A glutamate in a loop of the target lies where a tyrosine and an arginine of the binder meet, taking a hydrogen bond from one and a salt bridge from the other. The target is a single domain-containing protein from calyptrate flies, and its partner is a 94-residue minibinder. All structures and outcomes here come from computation, not measurement.

Target: MKFLVFTAFVTLFTVGFAYQSVGYYNDPAHPGKCVYQGMVLSPGEEGKVKGKCVSMLCANEDGLATVLGCPEEYVGPPCKLGDFVNIDAAYGECCRRHVICS

Starting binder: QNYFDDEHAYSIFGAQQKLQVRLINKGENPGLVEALQKGMEGVGFMLPNRPSSSERKEIYEAIHSELAKFFKEDPGNKQLKRILDLLEEAIRAQ

The two are predicted to dock like this:
């Protein structure tokens, strides 16, 4: 049981579980910082984008950062995913969505 | 339909994401990076499949057991402690 579940998880995650984007987010107006959608972060800092369930972790003074997004979700008929329950909640919790069933 | 039981999964997933990214950025503890990846895969499985409370408890316990090994070796890791505390809350809530 556990072995089969683990194997299926590994296969699934190698295809559909990429919820991270690494890139450079620098701005000359804020040297040594990561700048993204209204956030100005020092290396080691994290922030949540206002109005979105998206977080950034600033890695270094060159503006290298990781943007985090919610895990992929699926619900099957007779249900479907609705809107976020609370988009303004802390990152992680803001990923929860209503499930609507017919 | 009420998915109240699912709220723990999202907080635990997010905390694991953040710690994993910090370790990768520092080039530290590849064993813990891998354990966090597996934990996120377990939580990620729960979201689309909506397992029962008993099945969720088993998954959370498996993740907790694996991560606790790393905490035993590095008890000063506050971010890992937080993840373990969240898992313990989730286990109790099932």

Each step edits the working design, meaning the best binder so far, and only improvements are carried forward.

## Step 1: F13Y

F13, in the binder's first helix, rests against target F17 and P71. With F13Y, binding is expected to stay level with the working design. Tyrosine keeps only the P71 contact, suggesting that either ring serves against the proline.

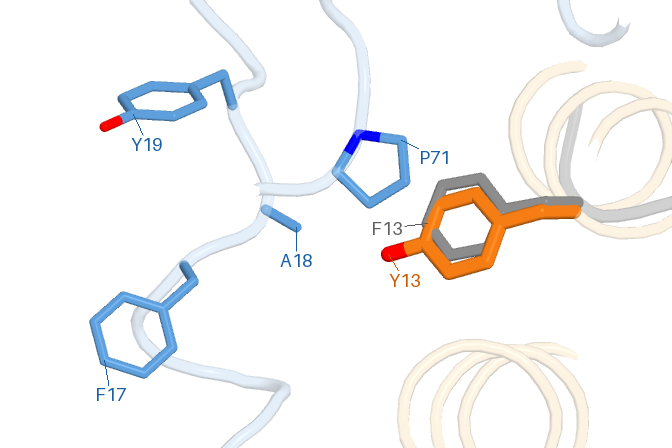
F13Y near target F17 and P71, with the old side chain gray, the new one orange and target residues blue. Dashes in these pictures mark polar contacts in a single prediction; the text follows the consensus of the predictions, so the two can differ.

## Step 2: Y3L

Binder loop residue Y3 touches target V99. Carrying Y3L, the binder probably binds much like the working design. The pose shifts and leucine finds target V85 and H98, so this loop appears adaptable.

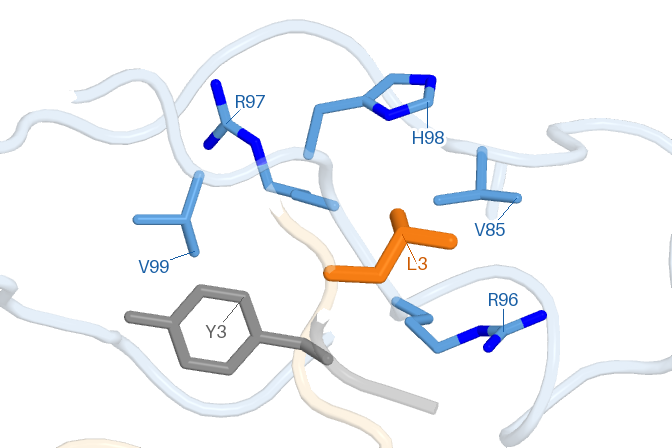
Y3L near target V85, H98 and V99.

## Step 3: Y10E

Y10, in the binder's first helix, hydrogen-bonds to target E73 and lies against E73, C95 and R96. The Y10E variant is predicted to bind far less avidly than the working design. In a shifted pose, glutamate still touches C95 and R96 but brings negative charge near E73. Repulsion probably compounds the loss of the ring and hydrogen bond.

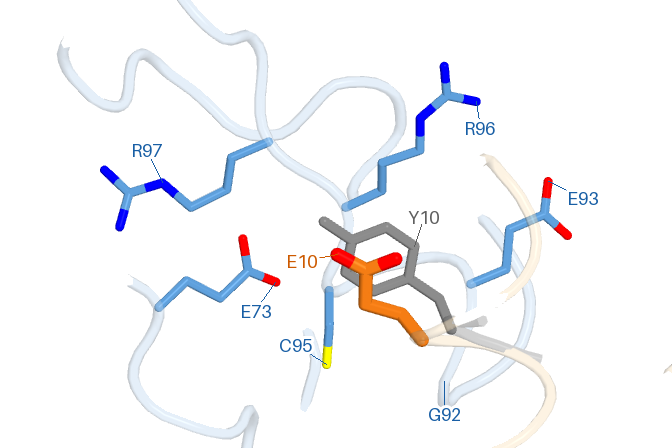
Y10E near target E73, C95 and R96.

## Step 4: Y10I

Y10I puts a branched hydrocarbon in place of the same tyrosine beside target E73. Relative to the working design, it greatly weakens the predicted association. No reliable pose emerges, but hydrophobicity alone seems insufficient here.

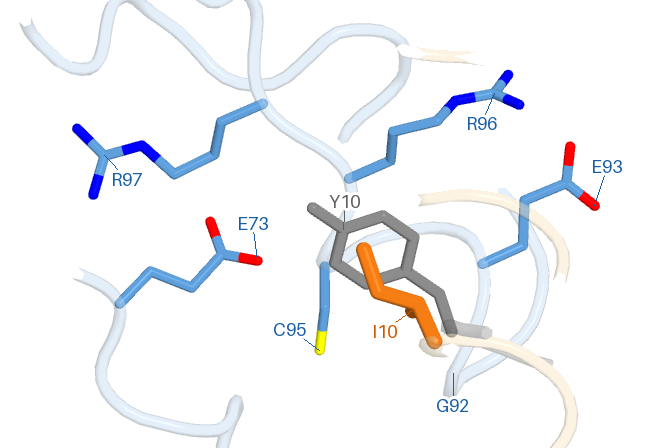
Y10I with target E73, C95 and R96.

## Step 5: F45N

F45, in the binder's second helix, has no stable target contact. The binder carrying F45N roughly matches the working design in computed binding. Asparagine finds no partner either, which may explain the tolerance.

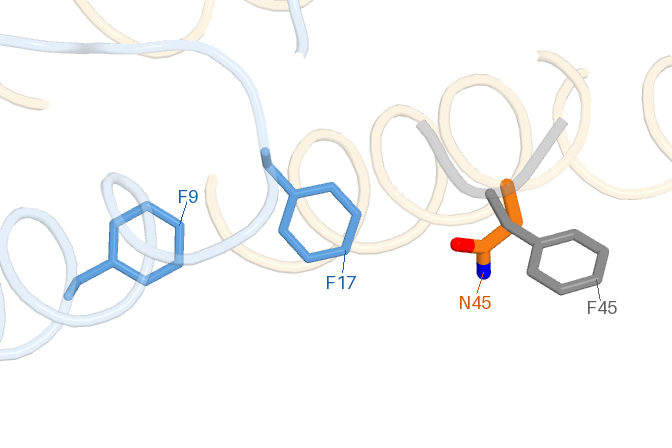
F45N with target F9 and F17.

## Step 6: Q17M

Binder Q17, in the first helix, touches target Y91 and hydrogen-bonds to it and the G69 backbone. With Q17M, binding is expected to remain about level. Methionine lies against target L68 and Y91, and this nonpolar packing may offset the lost bonds.

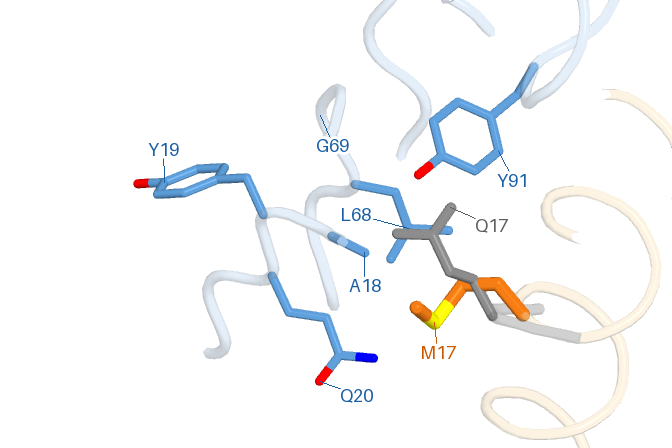
Q17M near target L68, G69 and Y91.

## Step 7: F13E

F13E removes the ring touching target F17 and P71. Carrying it, the binder is predicted to be much weaker than the working design. It cannot be placed with confidence; a carboxylate is presumably a poor partner for nonpolar rings.

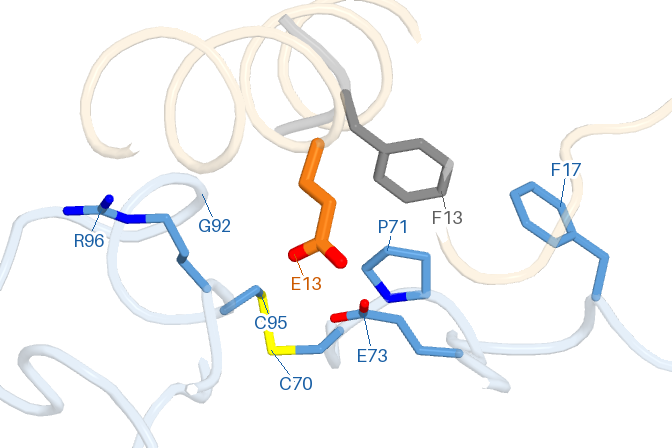
F13E laid onto the earlier design's pose, near target F17 and P71.

## Step 8: Q1E/N25D/M40Q

Binder N25, in the first helix, contacts target A59, while binder Q1 and M40 only graze target C101 and F17, respectively. The Q1E/N25D/M40Q variant is expected to bind far less avidly than the working design. There is no dependable pose to explain why, and no single edit can be blamed.

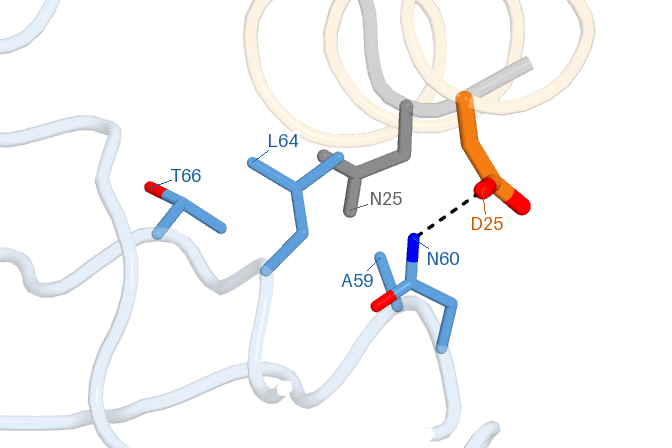
N25D with target A59, L64 and T66.

## Step 9: N25L

N25L makes the binder's contact with target A59 nonpolar. Relative to the working design, it leaves the predicted association about unchanged. Leucine meets target L64 in a shifted pose, where new hydrogen bonds from binder S11 and Q17 may balance contacts lost by binder R22 and L47.

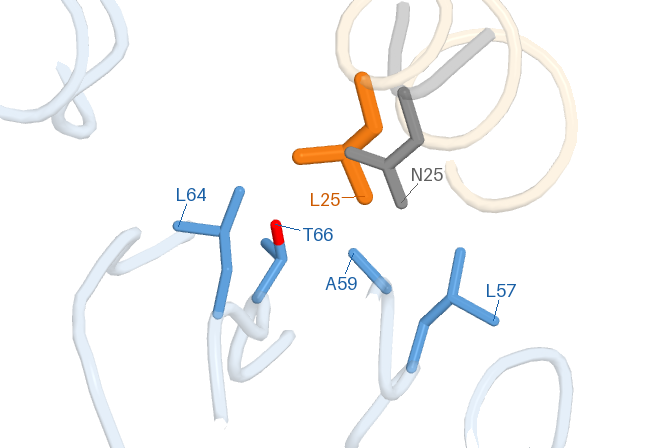
N25L near target A59 and L64.

## Step 10: Y10W/K18N/R50N

Binder Y10 and R50 share target E73, while binder K18 forms a salt bridge with target E46 and touches L57 and Y91. The binder carrying Y10W/K18N/R50N falls far below the working design in modelled binding. The pose shifts: W10 adds target P71 but lacks the E73 hydrogen bond, N18 hydrogen-bonds to E46, and N50 loses steady contact. Removing two salt bridges may matter as much as enlarging the ring.

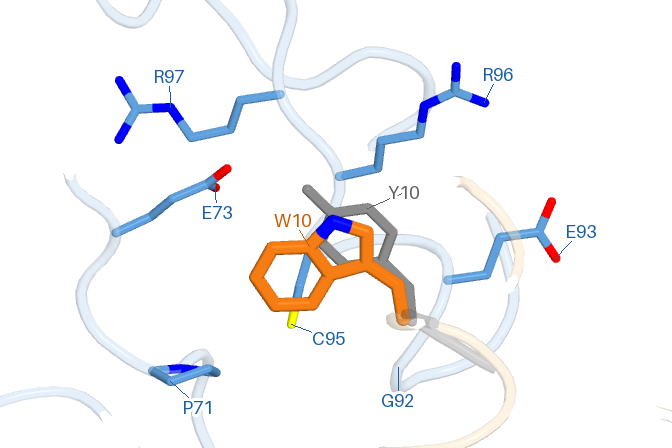
Y10W near target P71, E73, C95 and R96.

## Step 11: G44E

G44, in the binder's second helix, only brushes target F17. With G44E, binding is expected to increase, and the edit joins the working design. Glutamate reaches target Y19 and P71 and hydrogen-bonds to the E72 backbone, apparently using surface that glycine cannot reach.

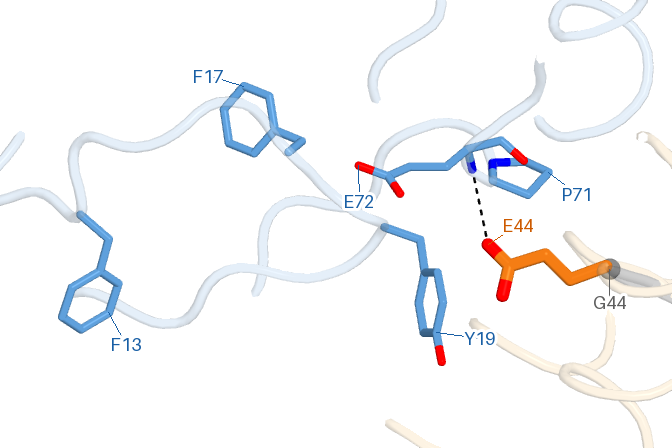
G44E near target Y19, P71 and E72.

## Step 12: D5A/Y10G/L47V

Binder D5 forms a salt bridge with target R96, Y10 covers target E73, C95 and R96, and binder L47 touches target P71 and E73. Carrying D5A/Y10G/L47V, the binder is predicted to be far weaker than the working design. The pose shifts, and the smaller residues make faint contact at most. Losing tyrosine is a plausible cause, given steps 3 and 4, but is not isolated here.

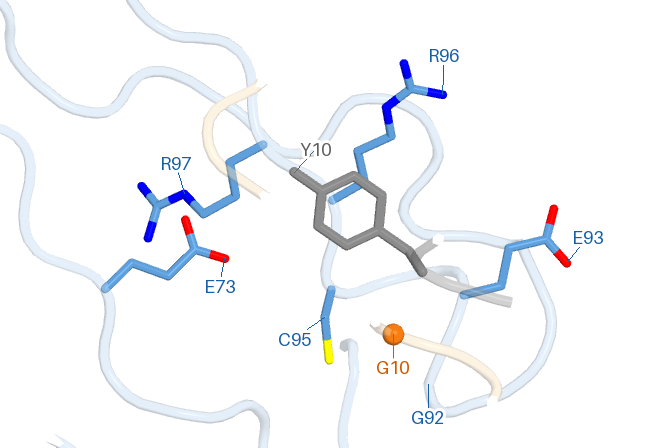
Y10G with target E73, G92, E93 and R96.

## Step 13: V21L

V21, in the binder's first helix, sits against target strand residues L57 and T66. The V21L variant is expected to bind far less avidly than the working design. Leucine keeps both contacts and adds target L68, yet binder N25 leaves target A59. The extra bulk may hold the helix away from the strands.

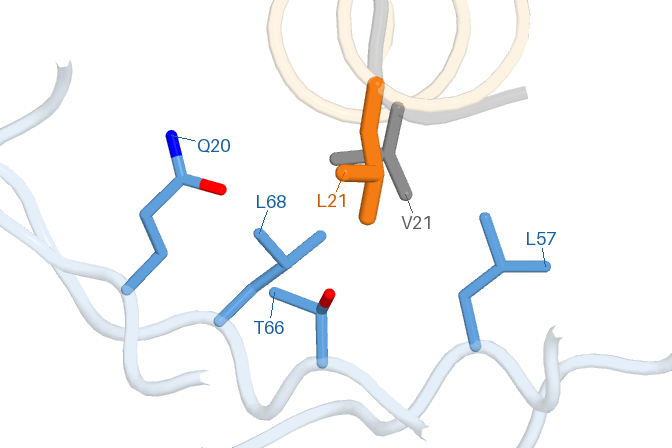
V21L near target L57, T66 and L68.

## Step 14: E7N/S11Q/N25Q

Along the binder's first helix, E7 forms a salt bridge with target R96, S11 grazes target G92 and E93, and N25 touches target A59. E7N/S11Q/N25Q strengthens the predicted association, and all three edits enter the working design.

N7 meets target E93, Q11 stays marginal, and Q25 adds a hydrogen bond to the target's L57 backbone. Binder R22 trades its salt bridge with target E46 for bonds to the E45 and C58 backbones. This network may explain the gain, though no edit can be credited alone.

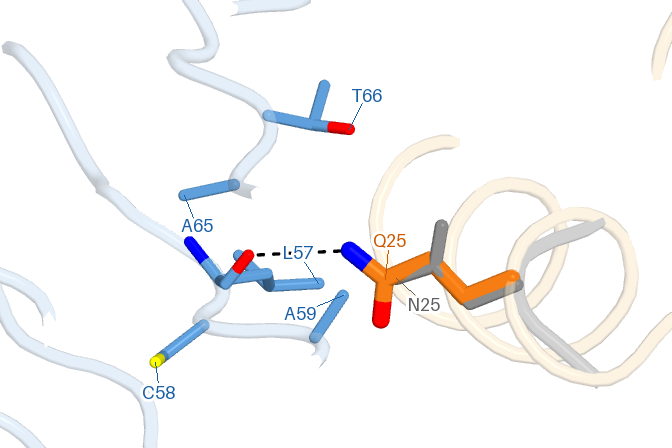
N25Q near target L57, C58 and A59.

## Step 15: D6W/Q17W/R22M

Binder D6 has no steady partner, but Q17 hydrogen-bonds to target G69 and Y91, and R22 to the target backbone at G44, E45 and C58. The binder carrying D6W/Q17W/R22M greatly underperforms the working design in predicted binding. Its placement is uncertain, so lost hydrogen bonds and crowding by tryptophan are only possible causes.

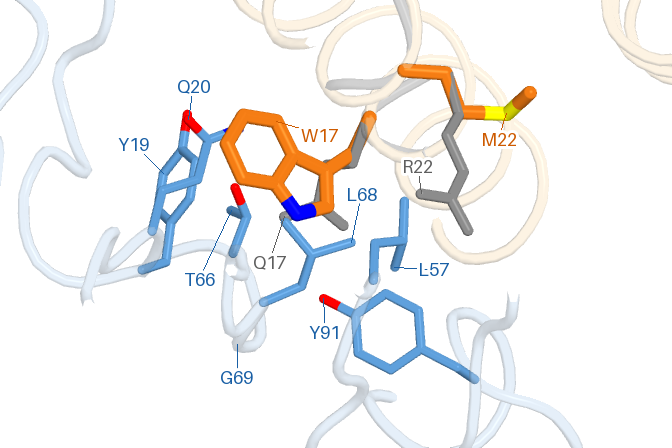
Q17W and R22M laid onto the earlier design's pose, near target L57, G69 and Y91.

## Step 16: N2S

Binder loop residue N2 makes no lasting target contact. With N2S, binding is expected to stay level with the working design. Serine skims target V99 and C101, probably too lightly to matter.

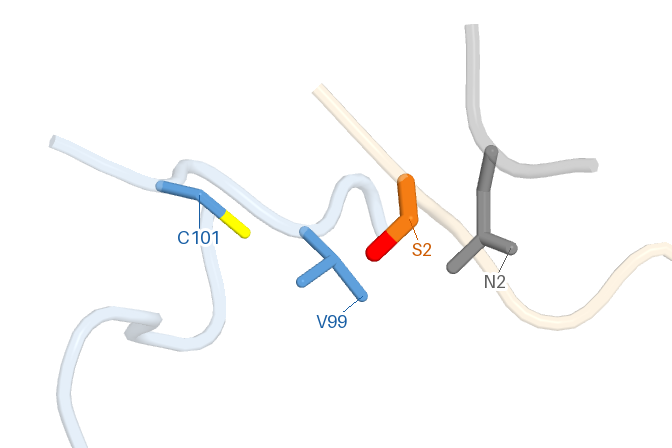
N2S near target V99 and C101.

## Step 17: V21M

V21M lengthens the side chain facing target L57 and T66. Carrying it, the binder is predicted to be weaker than the working design. Methionine touches target Q20 and T66 but leaves L57, as does binder K18. Like leucine, it seems too large, although its flexibility may soften the penalty.

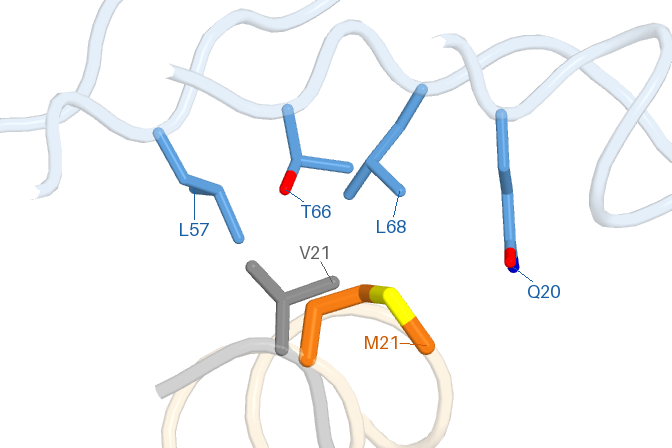
V21M near target Q20, L57 and T66.

## Step 18: P48I

P48, in the binder's second helix, touches target Y74. The P48I variant is predicted to bind more avidly than the working design and replaces it. Isoleucine lies against target E72 and E73, while binder Q17 and Q37 gain hydrogen bonds to target Y19. Better packing and the removal of a helix-distorting proline may both contribute.

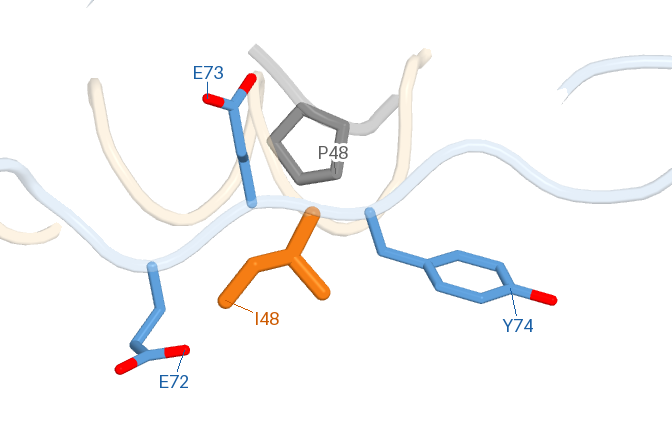
P48I near target E72, E73 and Y74.

## What the target wants

The best design carries E7N/S11Q/N25Q/G44E/P48I and ranks far above the start in predicted binding.

Final binder: QNYFDDNHAYQIFGAQQKLQVRLIQKGENPGLVEALQKGMEGVEFMLINRPSSSERKEIYEAIHSELAKFFKEDPGNKQLKRILDLLEEAIRAQ

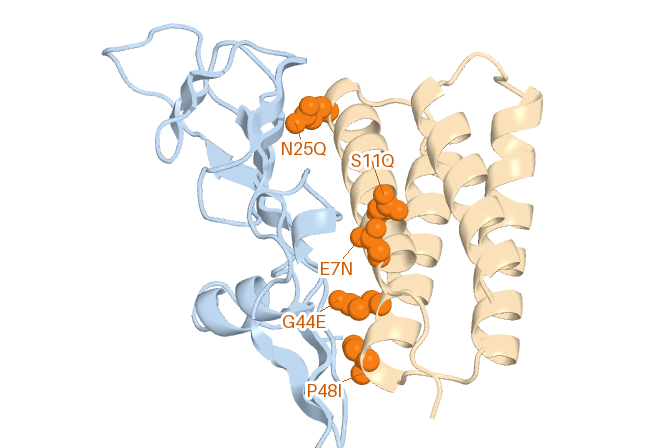
The final complex, with the target pale blue, the binder pale orange and side chains that differ from the start as orange spheres.

Along the binder's first helix, the predictions favor tyrosine at 10 against target E73, C95 and R96, an aromatic ring at 13 against target P71, and compact valine at 21 against target L57 and T66. Binder position 17 accepts glutamine or methionine. The favored design also pairs binder K18 and R50 with target E46 and E73, and bonds binder R22 and Q25 to the target backbone, although no step isolates these four residues.

On the binder's second helix, the predictions favor glutamate at 44 and isoleucine at 48, both reaching the target loop around E72. Binder positions 2, 3 and 45 tolerate the substitutions tried. The edits to avoid are an acidic residue at 10 or 13, loss of the ring at 10, and added bulk at 21.